# Changing a minibinder against FlgB

The target was the bacterial flagellar basal body rod protein FlgB.

Target sequence: MSLFYGNGVALTEKTLDLLWGRQNLTVNNIANVDTPNYKSKYLTFENELLHRISTAEQGGRKKVAIGNAIQSQRARIHSTKNESSRLDGNNVDMDQEQVELVKTTYAYQYMVNSVNNDLRRLMAAAKSF

Starting minibinder: MSRSSWKGLTRRERMKLAIIEDLEQMIEVLEGYVELFEGISPDLAEGFENLIEMAEEIIEVLA

Computed backbone of the complex, before any changes:
């Protein structure tokens, strides 16, 4: 059995790219901590991607449908709406940005563990070829 | 992945080659992340390296 119905490489690459995009947004928020009127940005993708894949799995052509769901997934970039007590209108919260960097690091580790499990399953299948 | 040498192979043989090609592409992606994290998180870089090693072993089994 191929990884993710033949979509393992695409899923891995898409997820890593989206996590890298999230980290870059966090770095950009930090770089703009002194920029007047700057509103911090954040990136979401996980819940939408999982929902698209789950919906695609219920269809009849799983490999193609899952592949399309993965390829079509885009970063959802949001500006925060939280107002700040800062006089310059900037709402960057440095403590929160540091938390987001740590969360992204843990997300990378989770991805490594998930791929490791999938490769172990693929190895077992490869030995039976 | 459209190589003319794949014509005339059995379905099983084409499946093996497709898996190998997918793993080779995954290795390339993972190598980029090893380089990215080497100076940032040695533990993550090692995790990505271990994935590469496992992918390479699978390729050897299939080849």
């Amino acid at each position: 059995m191929s990884l993710f119905y033949g979509n393992g490489v695409a899923l891995t690459e898409k997820t890593l790219d989206l996590l890298w995009g999230r980290q870059n947004l966090t770095v950009n928020n930090i770089a703009n901590v002194d920029t007047p009127n700057y509103k911090s940005k954040y990136l979401t993708f996980e819940n939408e991607l999982l929902h698209r894949i789950s919906t695609a799995e219920q269809g009849g052509r799983k490999k193609v449908a899952i592949g399309n769901a993965i390829q079509s997934q885009r970063a959802r970039i949001h500006s925060t709406k939280n107002e700040s007590s800062r006089l310059d209108g900037n709402n960057v919260d440095m403590d929160q940005e540091q938390v987001e960097l740590v969360k992204t690091t843990y997300a990378y580790q989770y991805m490594v563990n998930s791929v490791n499990n999938d490769l172990r399953r693929l190895m077992a299948a490869a030995k039976s070829f | 992945m459209s190589r003319s040498s794949w014509k005339g192979l059995t379905r099983r043989e084409r499946m093996k080659l497709a898996i190998i090609e997918d793993l080779e592409q995954m290795i390339e992606v993972l190598e980029g992340y090893v380089e990215l994290f080497e100076g940032i998180s040695p533990d993550l870089a090692e995790g990505f390296e271990n994935l590469i090693e496992m992918a390479e072993e699978i390729i050897e089994v299939l080849a």

Every structure and binding effect described here came from computation, not measurement.

## Lys16 to Ile, Tyr33 to Leu, Leu44 to Asn

We begin with three changes to the binder, which together were predicted to impair binding severely. Lys16 had rested against the target's Phe129, Tyr33 had hydrogen-bonded to the backbone of target Leu16, and Leu44 had met target Tyr108 and Gln109. The variant could not be placed reliably. Leucine cannot make the tyrosine's hydrogen bond, but any of the three changes could have been responsible.

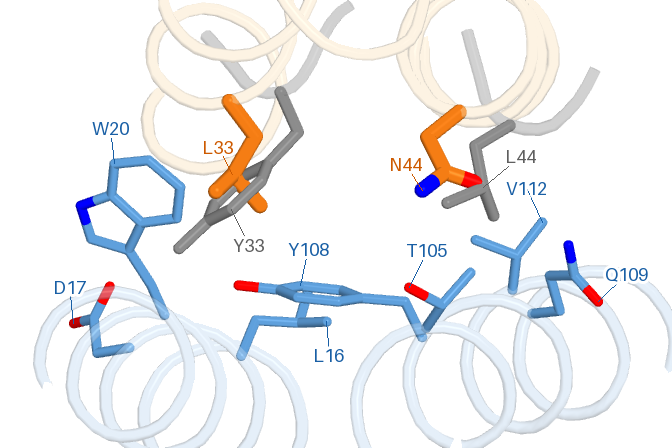
Tyr33 to Leu and Leu44 to Asn near target Leu16, Tyr108 and Gln109, with old side chains gray, new ones orange and target residues blue. Dashes in these pictures mark polar contacts in a single prediction; the text counts only contacts that most of the models share.

## Met54 to Tyr

With Met54 changed to Tyr, computed binding went up. In the binder's second helix, methionine had touched target Leu119 and Arg120. Tyrosine kept both and reached Met123, probably because its broad ring covered more of these long side chains. The binder's Met26 also picked up target Thr12. This became the best design so far.

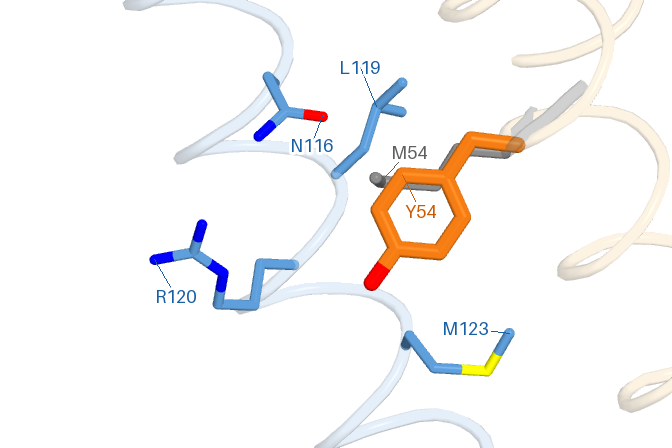
Met54 to Tyr beside target Leu119, Arg120 and Met123.

## Lys16 to Phe, Ile19 to Val, Ile58 to Ala

This variant was a far poorer predicted binder, with no dependable bound structure. Binder residues 16 and 19 had touched target Phe129, while Ile58 had sat against target Leu119, Leu122 and Met123. Shortening two isoleucines may have hollowed out that hydrophobic patch, though the new phenylalanine could also have contributed.

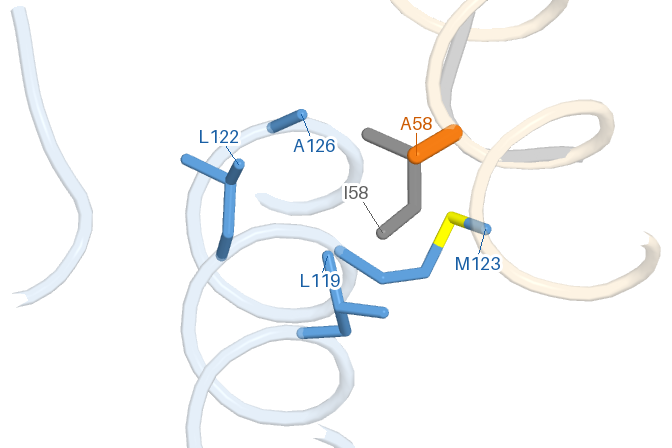
Ile58 to Ala among target Leu119, Leu122, Met123 and Ala126.

## Leu44 to His, Leu51 to Phe, Tyr54 to Leu

The modelled interaction got much weaker with these changes, and the binder's position became uncertain. All three lay along its second helix, facing the target from Tyr108 to Met123. Leu51 had nestled among target Val112, Val115, Asn116 and Leu119, where a ring might have been too bulky, but its effect was not isolated.

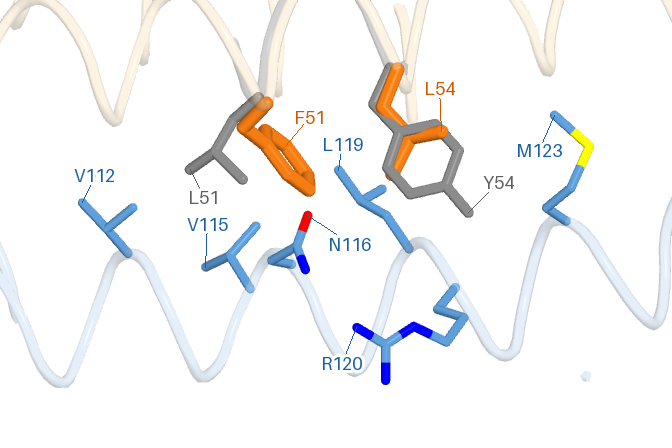
Leu51 to Phe and Tyr54 to Leu, laid onto the earlier design's pose, near target Val112, Leu119 and Met123.

## Ile58 to Trp

Changing Ile58 to Trp was computed to be highly unfavorable. Isoleucine had fitted against target Leu119, Leu122 and Met123, and with tryptophan no credible arrangement emerged. Both side chains are hydrophobic, so the likely problem was the size and shape of the double ring.

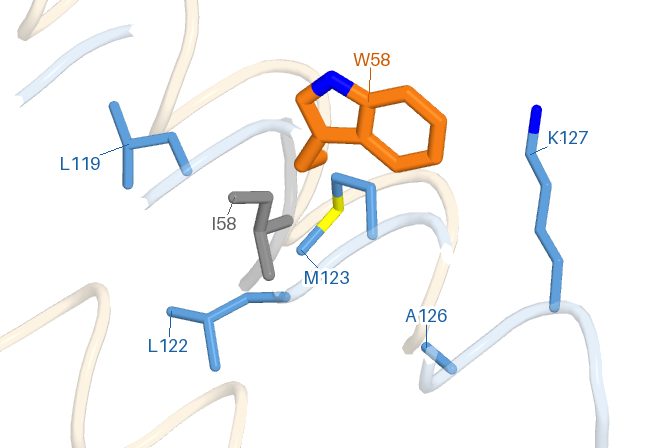
Ile58 to Trp beside target Leu119, Leu122 and Met123.

## Arg12 to Leu, Tyr33 to Ala, Ile40 to Val

Computed binding went down sharply for this trio, leaving no trustworthy model of the complex. In the binder's first helix, Arg12 had hydrogen-bonded to the backbone of target Phe129, Tyr33 to target Leu16 and Asp17, and Ile40 had touched target Trp20. Leucine and alanine side chains cannot form those bonds, a plausible part of the loss.

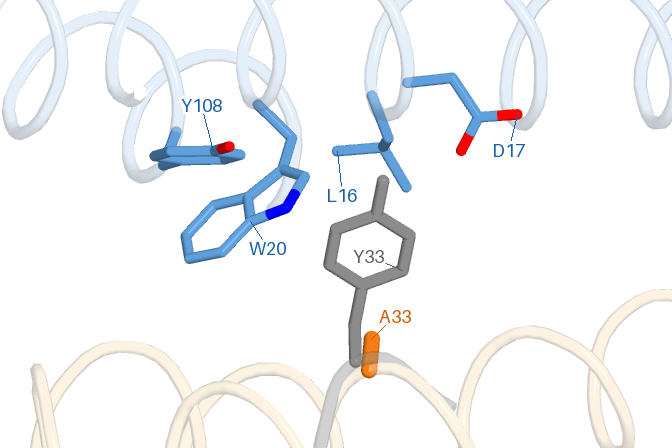
Tyr33 to Ala, laid onto the earlier design's pose, near target Leu16, Asp17 and Trp20.

## Arg12 to Phe, Tyr54 to Phe, Leu62 to Arg

Together, these changes were predicted to impair binding greatly, and the variant found no convincing placement. The binder's Arg12 and Leu62 had both contacted target Phe129, with Leu62 also touching Ala126. A charge in place of that leucine may have been costly. We cannot tell whether losing the hydroxyl of Tyr54 mattered.

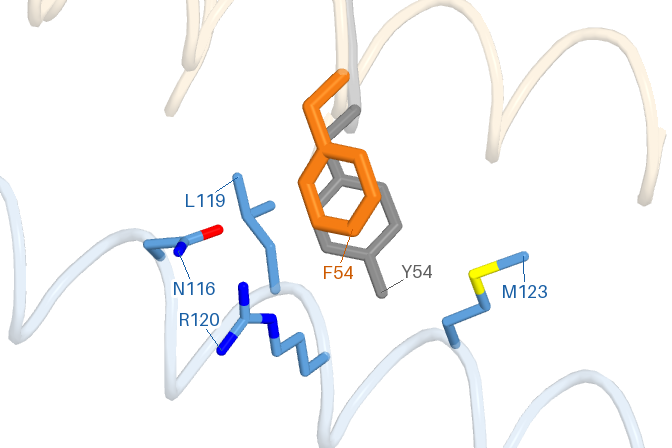
Tyr54 to Phe beside target Leu119, Arg120 and Met123.

## Val29 to Ile, Glu46 to Gln, Val61 to Ile

This combination gave a better predicted binder. The binder's residue 29 still met target Glu13, residue 61 still met Met123, Ala126 and Lys127, and residue 46 made no consistent contact before or after. Elsewhere, its Asp22 gained target Val9 and its Phe37 gained Trp20, while its Ile19 and Leu23 lost Leu122.

The slightly larger isoleucines may have filled space better, but no single change can take the credit. All three were carried forward in the best design so far.

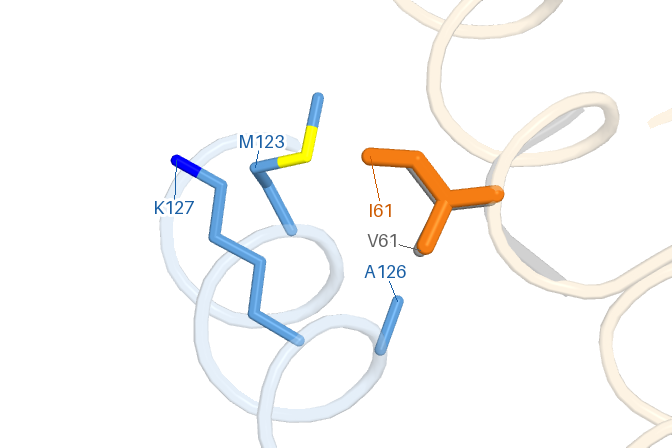
Val61 to Ile beside target Met123, Ala126 and Lys127.

## Arg12 to Asn, Met26 to Trp, Phe37 to Tyr

Here the modelled interaction became far weaker, without a reliable bound structure. Along the binder's first helix, Arg12 had reached target Phe129, Met26 had touched Met1, Val9 and Thr12, and Phe37 had met Trp20 and Tyr108. A shorter reach, added bulk or a poorly accommodated hydroxyl, respectively, could each have hurt.

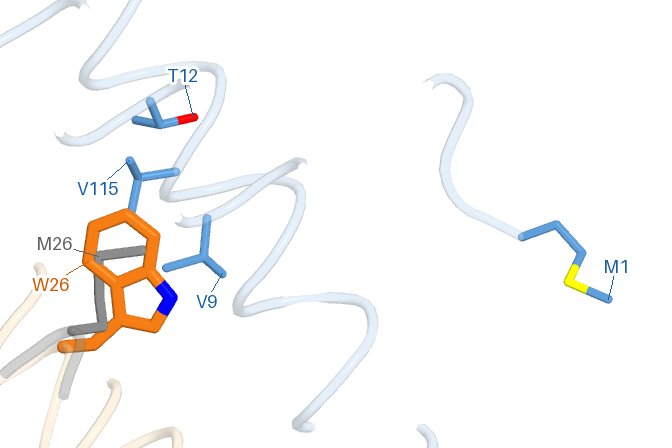
Met26 to Trp near target Met1, Val9 and Thr12.

## Leu51 to Ile

Leu51 to Ile was computed to be strongly unfavorable. Isoleucine kept target Val112 and Val115 but lost Asn116 and Leu119. The binder's Leu23 regained target Leu122, while its Ile61 lost Lys127. Notice that leucine and isoleucine are isomers: moving the branch closer to the backbone apparently spoiled the fit.

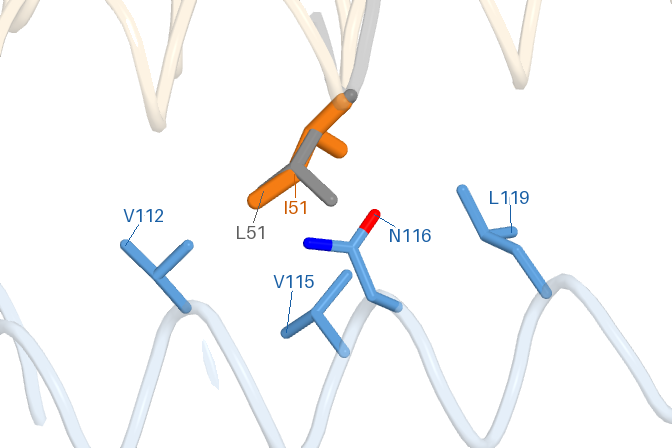
Leu51 to Ile among target Val112, Val115, Asn116 and Leu119.

## Asp22 to Leu

When Asp22 became Leu, computed binding went down. Both residues touched target Val9, and the binder's Met26 even gained target Leu3. Leucine would seem a natural partner for valine, so the contacts did not explain the decline.

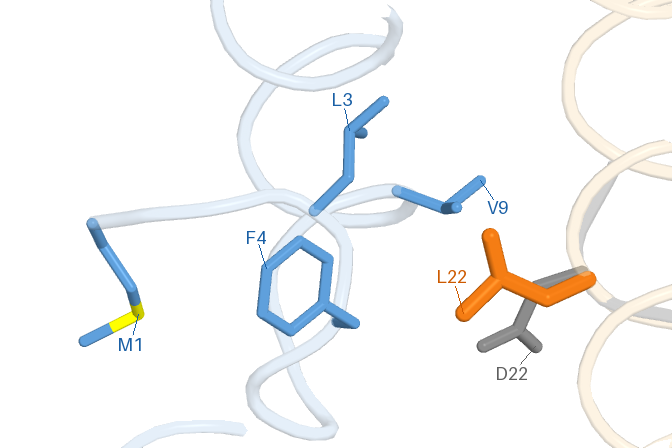
Asp22 to Leu near target Leu3 and Val9.

## Arg12 to Lys

Arg12 to Lys left predicted binding essentially unchanged. Lysine still lay against target Phe129 but lost the backbone hydrogen bond. That bond therefore seemed dispensable, at least with a long, positive side chain in place. The best design so far kept arginine.

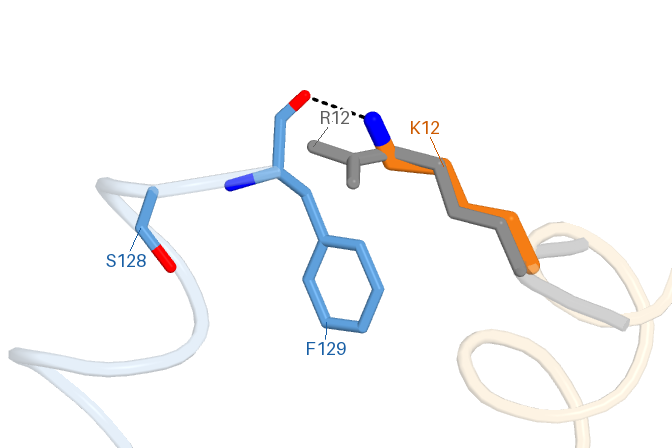
Arg12 to Lys beside target Ser128 and Phe129.

## Leu51 to Ile, Tyr54 to Glu, Glu57 to His

These changes made a much poorer predicted binder. The binder's Ile51 again missed target Asn116 and Leu119, and Glu54 kept only Leu119, giving up Arg120 and Met123. His57 settled against Met123, which glutamate had only grazed. Since Ile51 alone had caused a large drop, the other two changes could not be judged.

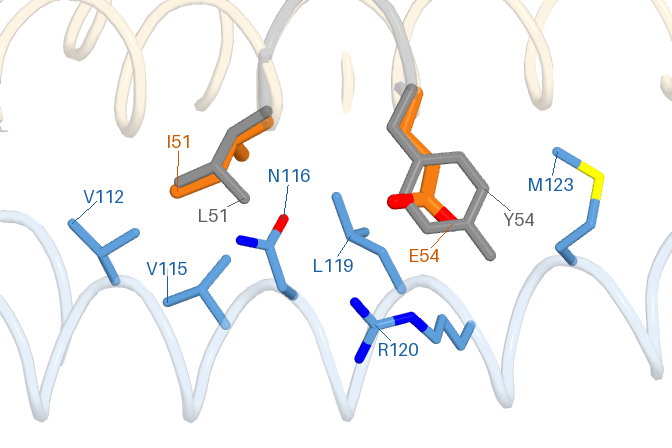
Leu51 to Ile and Tyr54 to Glu near target Val112, Leu119, Arg120 and Met123.

## Met26 to Leu

With Met26 changed to Leu, the modelled interaction stayed about as strong. Leucine kept target Val9 but lost Met1 and Thr12, and the binder's Ile61 lost Lys127. Meanwhile its Ile19 and Leu23 regained target Leu122 and its Gln25 met Val9, perhaps balancing the losses. Methionine was retained.

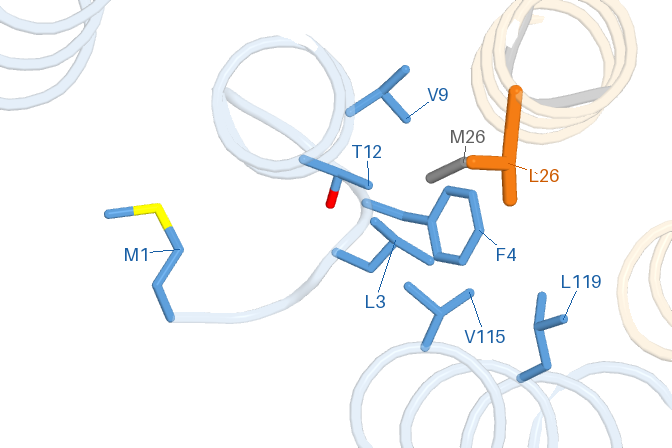
Met26 to Leu near target Met1, Val9 and Thr12.

## Gln25 to Phe

Gln25 to Phe was predicted to impair binding. The ring lay against target Val9, which glutamine had only brushed. However, the binder's Asp22 lost Val9 and its Met26 lost Thr12, although its Ile19 and Leu23 regained Leu122. The ring may have displaced its neighbors rather than adding to them.

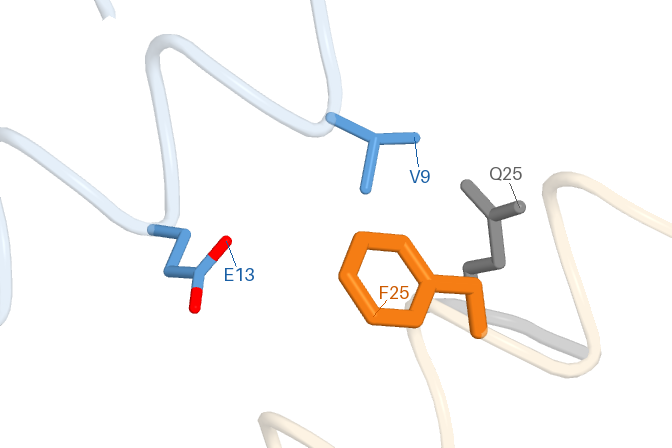
Gln25 to Phe near target Val9 and Glu13.

## Leu44 to Phe

Changing Leu44 to Phe made the modelled interaction much weaker. Phenylalanine kept target Tyr108 and Gln109 and added Thr105, so lost contacts were not the explanation. Perhaps the rigid ring fitted awkwardly at the start of the binder's second helix.

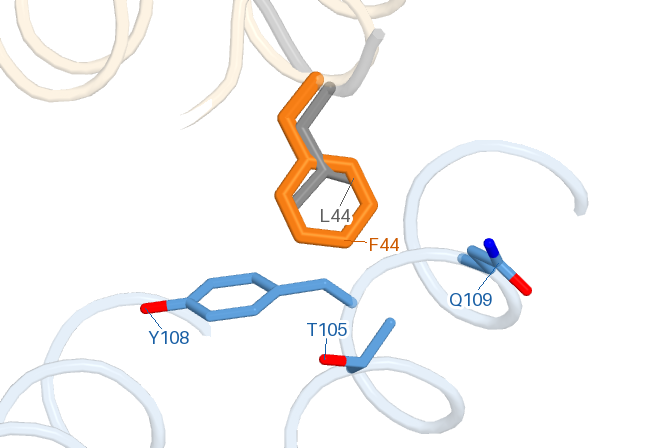
Leu44 to Phe beside target Thr105, Tyr108 and Gln109.

## What FlgB asks of a binder

The best design overall carried Val29 to Ile, Glu46 to Gln, Met54 to Tyr and Val61 to Ile. It was a far better predicted binder than the start, with a confidently modelled interface.

Final sequence: MSRSSWKGLTRRERMKLAIIEDLEQMIEILEGYVELFEGISPDLAQGFENLIEYAEEIIEILA

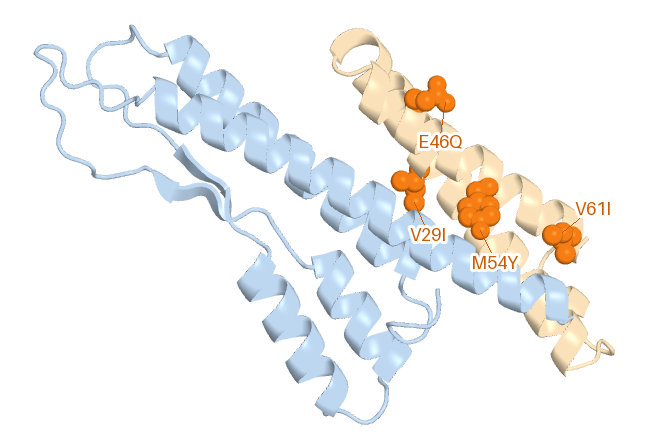
The final complex, with the target pale blue, the binder pale orange and side chains that differ from the start as orange spheres.

The predictions favored a closely fitted hydrophobic face on the binder's second helix: leucine at 44 against target Tyr108, leucine at 51 against Val112 and Leu119, and isoleucine at 58 against Leu122. Tyrosine at 54, spanning target Leu119, Arg120 and Met123, was the one gain traced to a single change. Isoleucines at 29 and 61 were favored as a group with Gln46.

On the first helix, the predictions accepted arginine or lysine at 12 beside target Phe129, and methionine or leucine at 26 beside Val9. The binder's Tyr33 supplied hydrogen bonds to target Leu16 and Asp17, its Phe37 met Trp20, and its Phe48 met Val112, though none was tested alone.

Finally, the predictions argued against large rings at binder positions 44 and 58, isoleucine at 51, leucine at 22 and phenylalanine at 25. On this target, matching shape appeared to matter more than adding hydrophobic bulk.